# Mutating a nanobody against dTDP-4-dehydrorhamnose 3,5-epimerase

The surface this nanobody covers is a patch of strands and loops, formed mainly by the target's N-terminal stretch and a segment from the middle of its chain. The target is dTDP-4-dehydrorhamnose 3,5-epimerase from Pseudomonadota.

Target sequence: MNLTPTPLPGVMVVTSRPHTDPRGSFARLFCERELAGVLDGRRIVQINHSRTAAVGALRGMHFQRAPHAEMKLVRCLSGRVWDVAVDLRADSPTFLQWHAEELTPDNQRMLLIPEGCAHGFQVLAPNSELLYLHTACYTPEAEGGVRHDDPALGIRWPLPVMDLSPRDRSHPLIDDQFGRAP

Starting nanobody: QVQLQESGGGLVQAGGSLRLSCATSTHISDNLIVAWFRQAPGKEREFVAVLYVRNGRTDYANSVKNRFTISRDNAKNTVYLQMNSLKPEDTAVYYCAAILLDSGKPFGDSGYNWGQGTQVTVSS

Here is the predicted structure of the unmutated complex.
């Protein structure tokens, strides 16, 4: 697997190299040894799968608070998504900046999103399916979020937003107090 | 558009050192992110090192950690890769790449400006 940095420190693109023959293909989606440097002692403790039906549907922007903060690795198994990380680390050179990757089965990309970043995505093809690898278990009392349309972030979404959940409509806007935590 | 020119490649014995340079066409501004990649024959291009100019943060591929150092000289508009304790496995064409932080570009395989590359050959 190849690792490529993004403009956001610690946010990485992991690209698999399928082996192809007349029967089809075989690809390594995760390898603890190949990823040891970026995992840095973290372990995958939870794996999730999502299917999102409608083009333009958006989920995000989500994170978990310390001590339940997580690294997340996100891959598209079917369809196509615009996958976005937002840097919410107050001491980062890229605080409040975002980075997006198009994830498809064919491009074999996985977005690695470290602790302190928020994640969201928009569906670009119907019935898109994502695979999530998590370094912390889902902890509802630690959930946080920011608005996908917060002017402080300026995220460019490729399509009009569809099927935004009531929860994702209710995330707070970023103000002066956000990101001042030590 | 930032233009990049690599230099300093060559033939070196295993255990030796080499310093690569990446000259940029513009001043090294705080918004610049500069990375080194390498490509061995028959392999895909792989990440080596990255410098975030704004706060000086560096990150390295595990295979080169503690042997390679990325740095800059703003007066010369140049980013360096100091390569120590070289191994035959380090033989590759080395590319520098740069992107501006505020470009708004979605990152993909074409998101970086790339140099032409410089050959490094490590013999036993």
């Amino acid at each position: 697997m190849n690792l490529t940095p993004t403009p956001l420190p610690g946010v990485m693109v992991v690209t698999s190299r399928p082996h192809t023959d007349p029967r089809g293909s075989f690809a390594r989606l995760f390898c603890e040894r190949e990823l040891a440097g970026v995992l840095d002692g973290r372990r995958i403790v939870q794996i999730n799968h999502s299917r999102t039906a409608a083009v333009g549907a958006l989920r995000g922007m989500h994170f978990q608070r310390a001590p339940h903060a997580e690294m997340k690795l996100v891959r598209c198994l079917s369809g196509r998504v615009w996958d976005v990380a937002v840097d919410l680390r107050a001491d980062s050179p890229t605080f409040l900046q975002w980075h997006a990757e198009e994830l498809t089965p064919d491009n074999q990309r996985m977005l690695l999103i470290p602790e302190g970043c928020a994640h969201g995505f928009q569906v670009l093809a119907p019935n898109s399916e994502l695979l999530y690898l998590h370094t912390a278990c889902y902890t509802p009392e630690a959930e946080g979020g920011v608005r996908h349309d917060d002017p402080a972030l300026g995220i460019r979404w490729p399509l009009p937003v569809m099927d935004l959940s009531p929860r994702d409509r209710s995330h707070p806007l970023i103000d002066d107090q956000f990101g001042r935590a030590p | 558009q930032v233009q990049l020119q690599e230099s300093g490649g060559g033939l070196v014995q295993a255990g030796g050192s080499l310093r690569l340079s990446c000259a940029t066409s513009t001043h090294i501004s705080d918004n610049l992110i500069v990375a080194w990649f390498r490509q061995a024959p028959g392999k895909e291009r792989e990440f080596v090192a990255v410098l975030y100019v704004r706060n000086g943060r560096t990150d390295y591929a595990n295979s080169v950690k503690n042997r390679f150092t990325i740095s800059r000289d703003n007066a010369k508009n140049t980013v360096y890769l100091q390569m120590n304790s070289l191994k035959p496995e380090d033989t590759a064409v080395y590319y520098c790449a740069a992107i501006l932080l505020d470009s708004g570009k979605p990152f993909g395989d074409s998101g970086y400006n790339w140099g032409q590359g410089t050959q490094v050959t490590v013999s036993s």

Every structure and binding outcome described here is computed, not measured. All mutations are in the nanobody, which is numbered sequentially rather than by an antibody scheme. Each mutant is compared with the parent, the best design up to that point.

## Y52V

Nanobody Tyr52, in CDR2, hydrogen-bonds to the backbone of target Thr6 and lies against Leu8 and Pro9. Can valine take its place?

The modelled interaction gets weaker, and the mutant has no reliable placement on the target. Valine is short and has no side-chain hydrogen-bonding group, so it probably reproduces neither contribution.

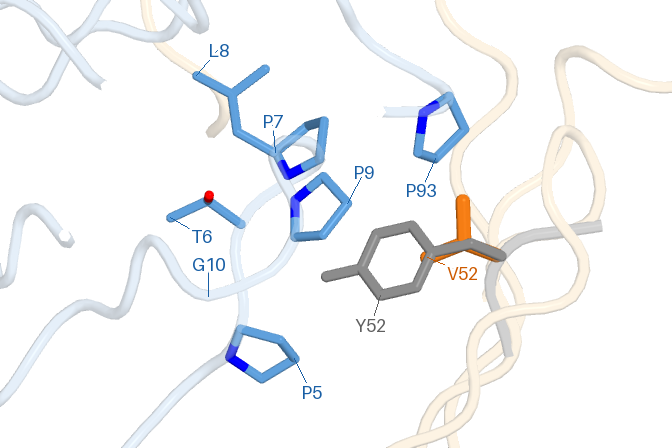
Y52V overlaid on the parent's pose near target Thr6, Leu8 and Pro9, with the old side chain gray, the new one orange and target residues blue. Here and below, any dashes link polar atoms that lie close in one sampled model; the description keeps to bonds found in a majority of the models.

## Y52F

What if the ring beside target Leu8 and Pro9 stays, and only the hydroxyl of Tyr52 goes?

This is predicted to weaken binding, and the docking again becomes uncertain. The hydroxyl's bond to the target Thr6 backbone therefore appears to matter.

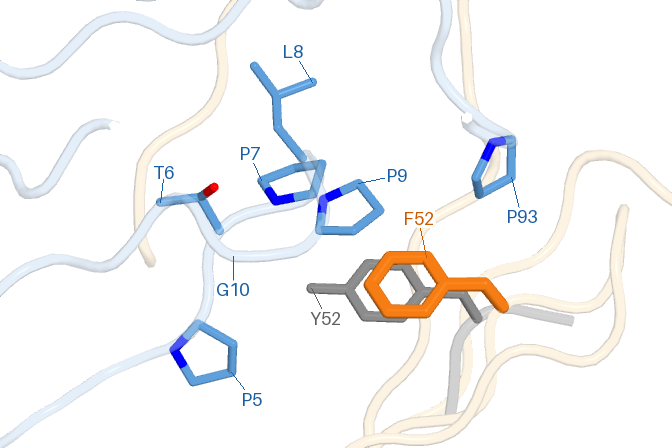
Y52F beside target Thr6, Pro7, Leu8 and Pro9.

## Y52N

Can the polar amide of asparagine stand in for Tyr52 at target Thr6, Leu8 and Pro9?

Computed binding goes down, with no dependable pose. Asparagine can form hydrogen bonds but is much shorter. Together, these mutants suggest that the site needs a polar tip held out on a long, flat side chain.

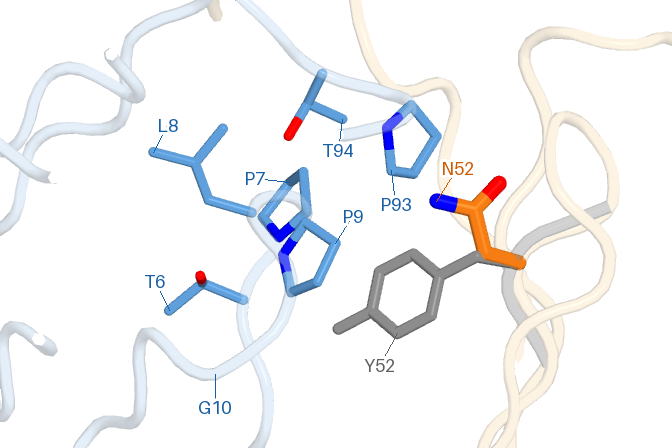
Y52N overlaid on the parent's pose near target Thr6, Leu8 and Pro9.

## I33K

In CDR1, Ile33 rests against target Pro7. How does lysine fare there?

The predicted effect is negative, and the nanobody finds no convincing position. A proline ring offers a nonpolar surface, which likely gives a charged group little in return for shedding water.

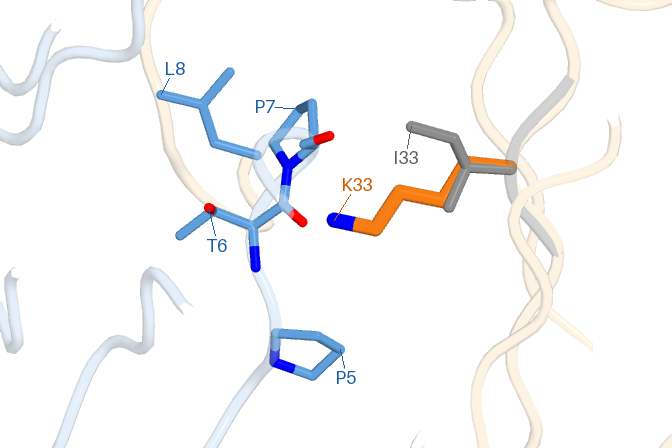
I33K overlaid on the parent's pose near target Pro7.

## D109N

Asp109 in the nanobody's CDR3 forms a salt bridge with target Arg109. What happens when its charge is removed?

Predicted binding is essentially unchanged, and the parent stays. The new asparagine only grazes target His99 and Ala100. The salt bridge seems dispensable, as ion pairs exposed to water often are.

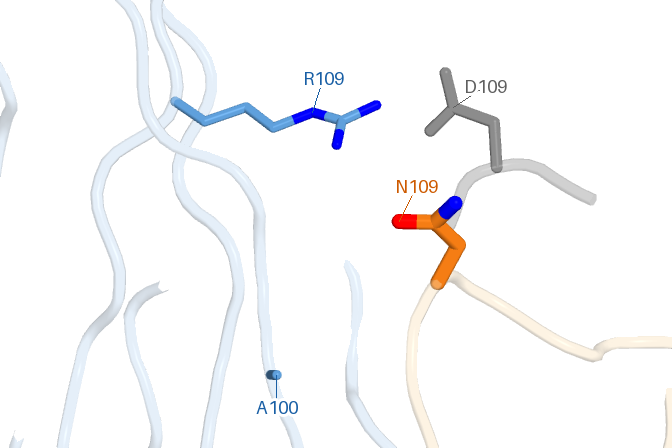
D109N near target Ala100 and Arg109, with the parent overlaid on the mutant's pose.

## D59L

Asp59 in CDR2 makes only glancing contact with target Gly10. What does a hydrophobic leucine do here?

The modelled interaction gets weaker, and its geometry is no longer well defined. So faint an original contact does not explain the loss.

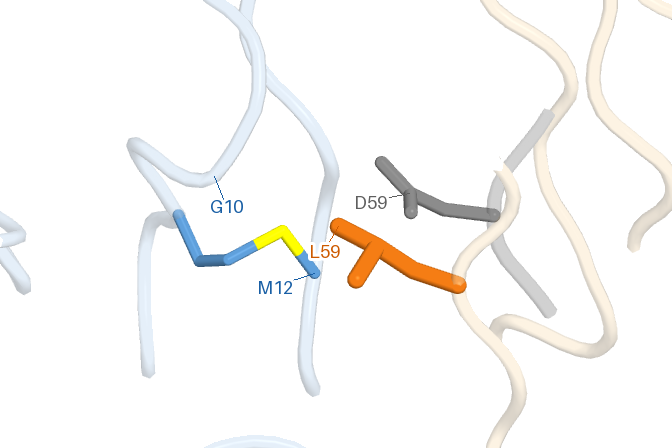
D59L near target Gly10 and Met12.

## L101S

Leu101 in CDR3 leans on target Thr94. What follows from shrinking it to serine?

Computed binding stays about level, so the parent is retained. Serine just brushes target Pro7 and Gln97, suggesting that leucine's bulk contributes little in this design.

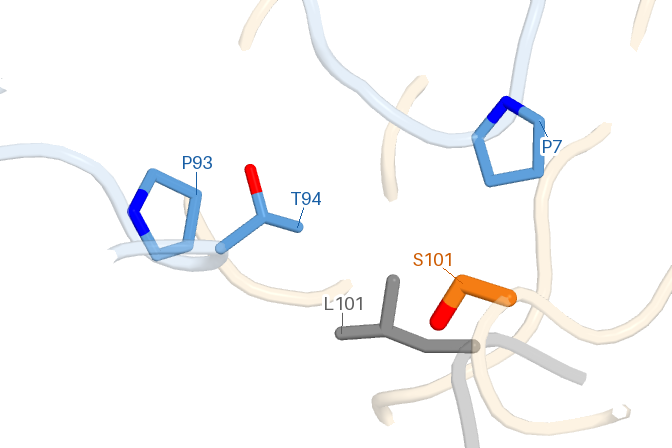
L101S near target Pro7, Pro93 and Thr94.

## Y52V/L101R

This mutant replaces both Tyr52, which meets target Thr6, Leu8 and Pro9, and Leu101, which meets Thr94. How does the pair behave?

Predicted binding is reduced, and no trustworthy pose emerges. Y52V does the same alone, so the arginine's own effect cannot be read from this result.

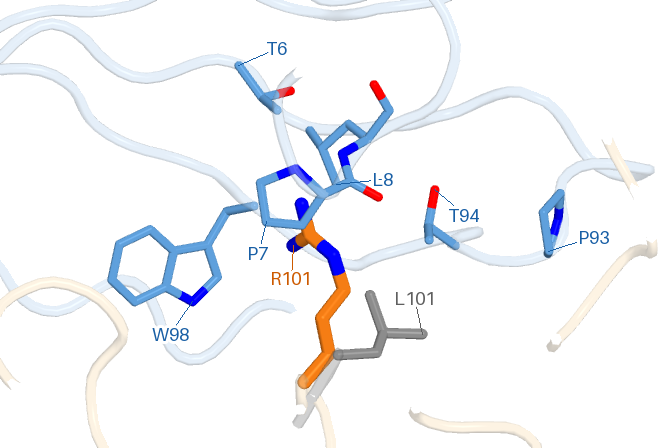
L101R, in the double mutant overlaid on the parent's pose, near target Pro7, Pro93 and Thr94.

## F107Q/G111P

In CDR3, Phe107 contacts target Pro7, while Gly111 has no consistent partner on the target. What do glutamine and proline do in their places?

The modelled interaction gets much stronger, and this mutant becomes the parent. Gln107 lightly touches target Trp98, His99 and Arg156, and Pro111 makes no lasting contact. Nanobody Pro106 now meets target Gln97, while Phe47 loses target Met12 and Leu101 loses Thr94.

Such modest direct contacts hardly explain the gain. Proline restricts the backbone and glutamine is comfortable in water, so the pair may favor a better-fitting CDR3 shape. Neither mutation is tested alone, so neither can take the credit.

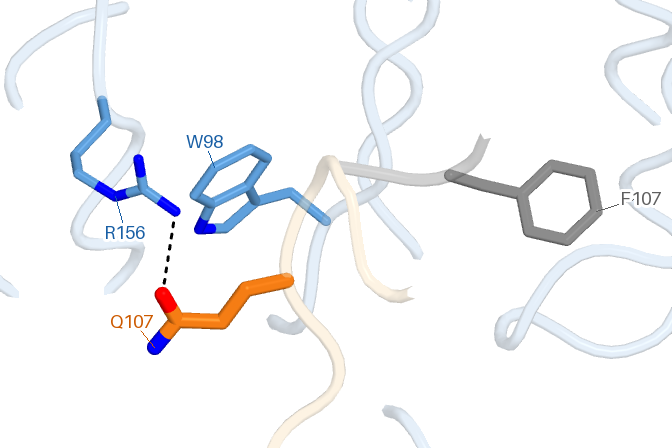
F107Q near target Trp98 and Arg156, with the previous parent overlaid on the double mutant's pose.

## I99R

In the new parent, Ile99 of CDR3 sits against target Pro7. Can arginine fill that role?

Computed binding goes down sharply, leaving the pose uncertain. As with I33K, a long, charged side chain probably fits poorly against this nonpolar ring.

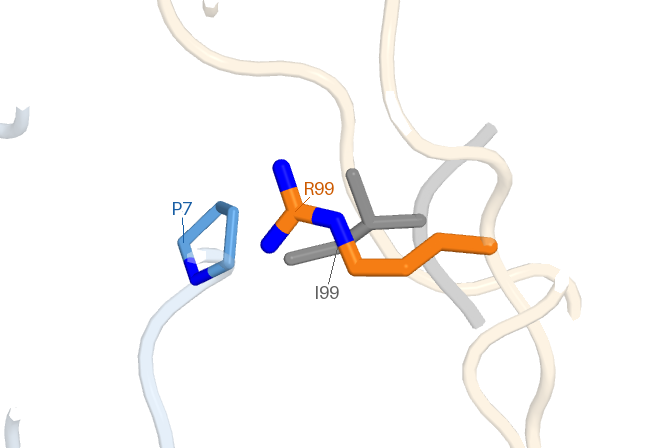
I99R beside target Pro7.

## Y112G

Tyr112 in CDR3 lies against target Thr4 and hydrogen-bonds to the backbone of Pro5. What happens without its side chain?

The predicted effect is strongly negative, and the model cannot place the nanobody with confidence. Glycine gives up the ring and hydroxyl and may also loosen the loop, any of which could contribute.

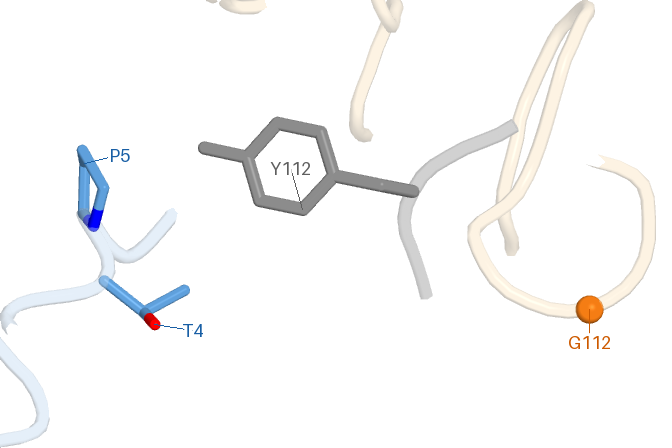
Y112G overlaid on the parent's pose near target Thr4 and Pro5.

## Y52V again

Tyr52 now contacts target Pro7 as well as Leu8 and Pro9, and still bonds to the Thr6 backbone. How does valine fare in this parent?

It is predicted to weaken binding greatly, with no settled pose. The altered CDR3 apparently cannot compensate for the missing tyrosine.

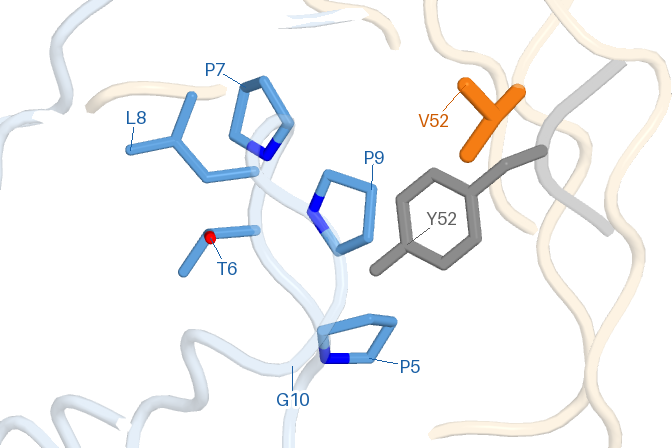
Y52V beside target Thr6, Pro7, Leu8 and Pro9.

## Y52V/K105Q

Tyr52 spans target Thr6 to Pro9, and Lys105 in CDR3 rests on target Gln97. What results from changing them to valine and glutamine together?

Predicted binding is greatly reduced, and the docking is unreliable. Y52V alone is enough to account for this, so the worth of Lys105 remains open.

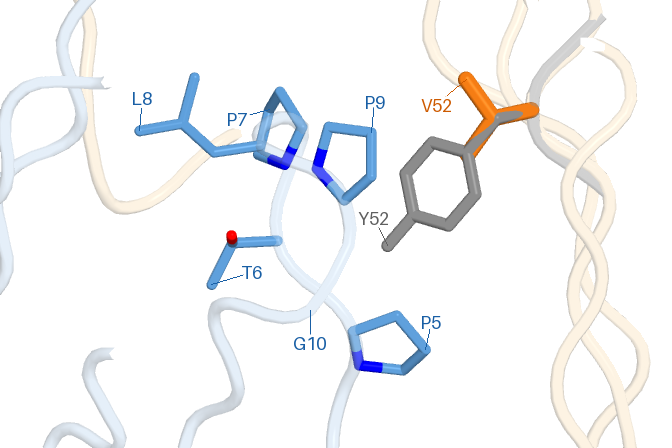
Y52V, in the double mutant overlaid on the parent's pose, near target Thr6 to Pro9.

## N55G

Asn55 in CDR2 touches target Pro93. What is the effect of trimming it to glycine?

Predicted binding is improved, and N55G joins the parent. Gly55 only skims Pro93, while framework Phe47 regains target Met12. Glycine allows backbone angles that other residues find costly, so it may let CDR2 settle more comfortably.

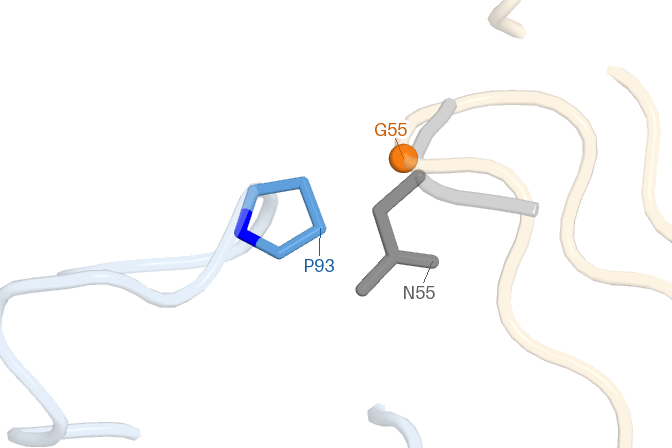
N55G beside target Pro93.

## R57Y/L101W

Arg57 in CDR2 contacts target Pro9 and sits near the like-charged target Arg89, while Leu101 now touches target Pro7. What do two aromatic replacements bring?

The predicted effect is about neutral, and neither is carried forward. Tyr57 keeps the Pro9 contact without the charge, Trp101 reaches target Pro7, Thr94 and Gln97, and nanobody Pro106 picks up target Trp98. More contact evidently need not improve a prediction, although the two mutations could be offsetting each other.

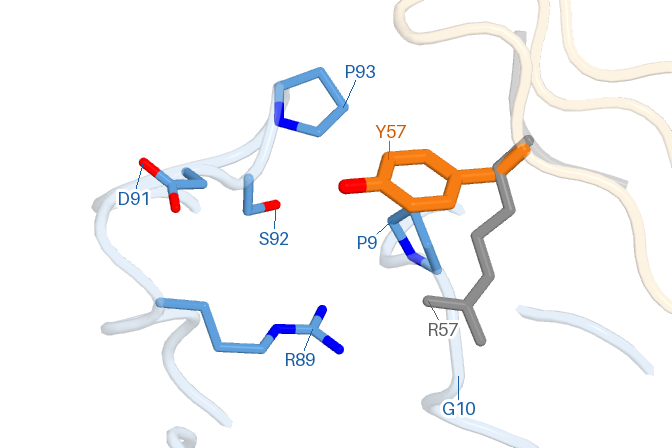
R57Y near target Pro9, Arg89, Asp91 and Pro93.

## G56D

Gly56 in CDR2 has no regular contact with the target. Does an aspartate here make a difference?

Computed binding goes up, and this mutant becomes the parent. Asp56 also lacks a stable target contact, but its neighbor Arg57 leaves target Pro9 and Arg89 to lie against Pro93 and hydrogen-bond to the Asp91 backbone. Nanobody Pro106 also gains target Trp98. The benefit is probably indirect: aspartate may shape the loop or steer Arg57, trading a repulsion for a hydrogen bond.

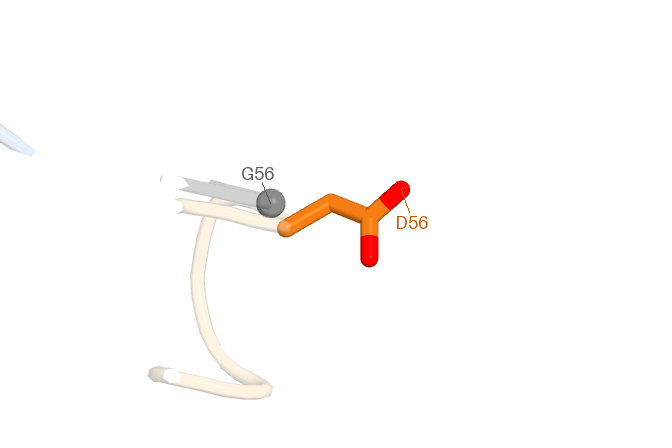
G56D, with no target residue close enough to be drawn.

## I33V

Ile33 still rests against target Pro7. Is valine, one carbon smaller, equivalent?

The modelled interaction gets weaker, so the parent stands. Val33 has no persistent target contact. Nanobody Arg57 also gives up target Asp91 and Pro93, returning to Pro9 and the vicinity of Arg89. Taken with I33K, this suggests that position 33 needs both nonpolar character and enough reach.

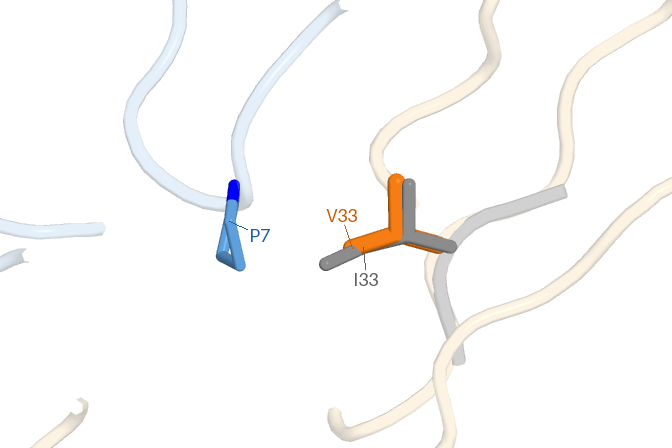
I33V beside target Pro7.

## The resulting design

The best design overall carries N55G/G56D/F107Q/G111P. Its predicted binding is far stronger than that of the starting nanobody, and its interface is modelled with confidence.

Final nanobody: QVQLQESGGGLVQAGGSLRLSCATSTHISDNLIVAWFRQAPGKEREFVAVLYVRGDRTDYANSVKNRFTISRDNAKNTVYLQMNSLKPEDTAVYYCAAILLDSGKPQGDSPYNWGQGTQVTVSS

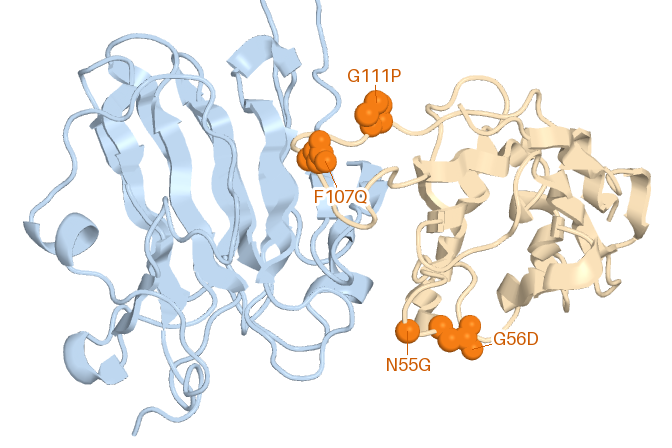
The final complex, with the target pale blue, the nanobody pale orange and the side chains that differ from the start as orange spheres.

## What this target wants from a binder

The predictions favor a close fit around the target's proline-rich stretch from Thr4 to Pro9. Nanobody Tyr52 and Tyr112 each lay a ring against it and hydrogen-bond to its backbone, while Ile33 and Ile99 supply nonpolar surface at target Pro7. Framework Phe47 and CDR2 Val50 cover target Pro5, though neither is tested by mutation.

Beside this core, the favored design has nanobody Arg57 bonded to the target Asp91 backbone, Pro106 against target Pro7, Gln97 and Trp98, and the Gly108 backbone bonded to target His99. The predictions also favor Gly55, Asp56 and the Gln107/Pro111 pair, probably for their influence on loop shape, since they hardly touch the target. Position 101 looks fairly tolerant, and the starting design's salt bridge to target Arg109 appears optional.

The predictions argue against replacing either tyrosine, even with phenylalanine at position 52. They also disfavor positive charges at positions 33 and 99, shortening Ile33, and leucine in place of Asp59.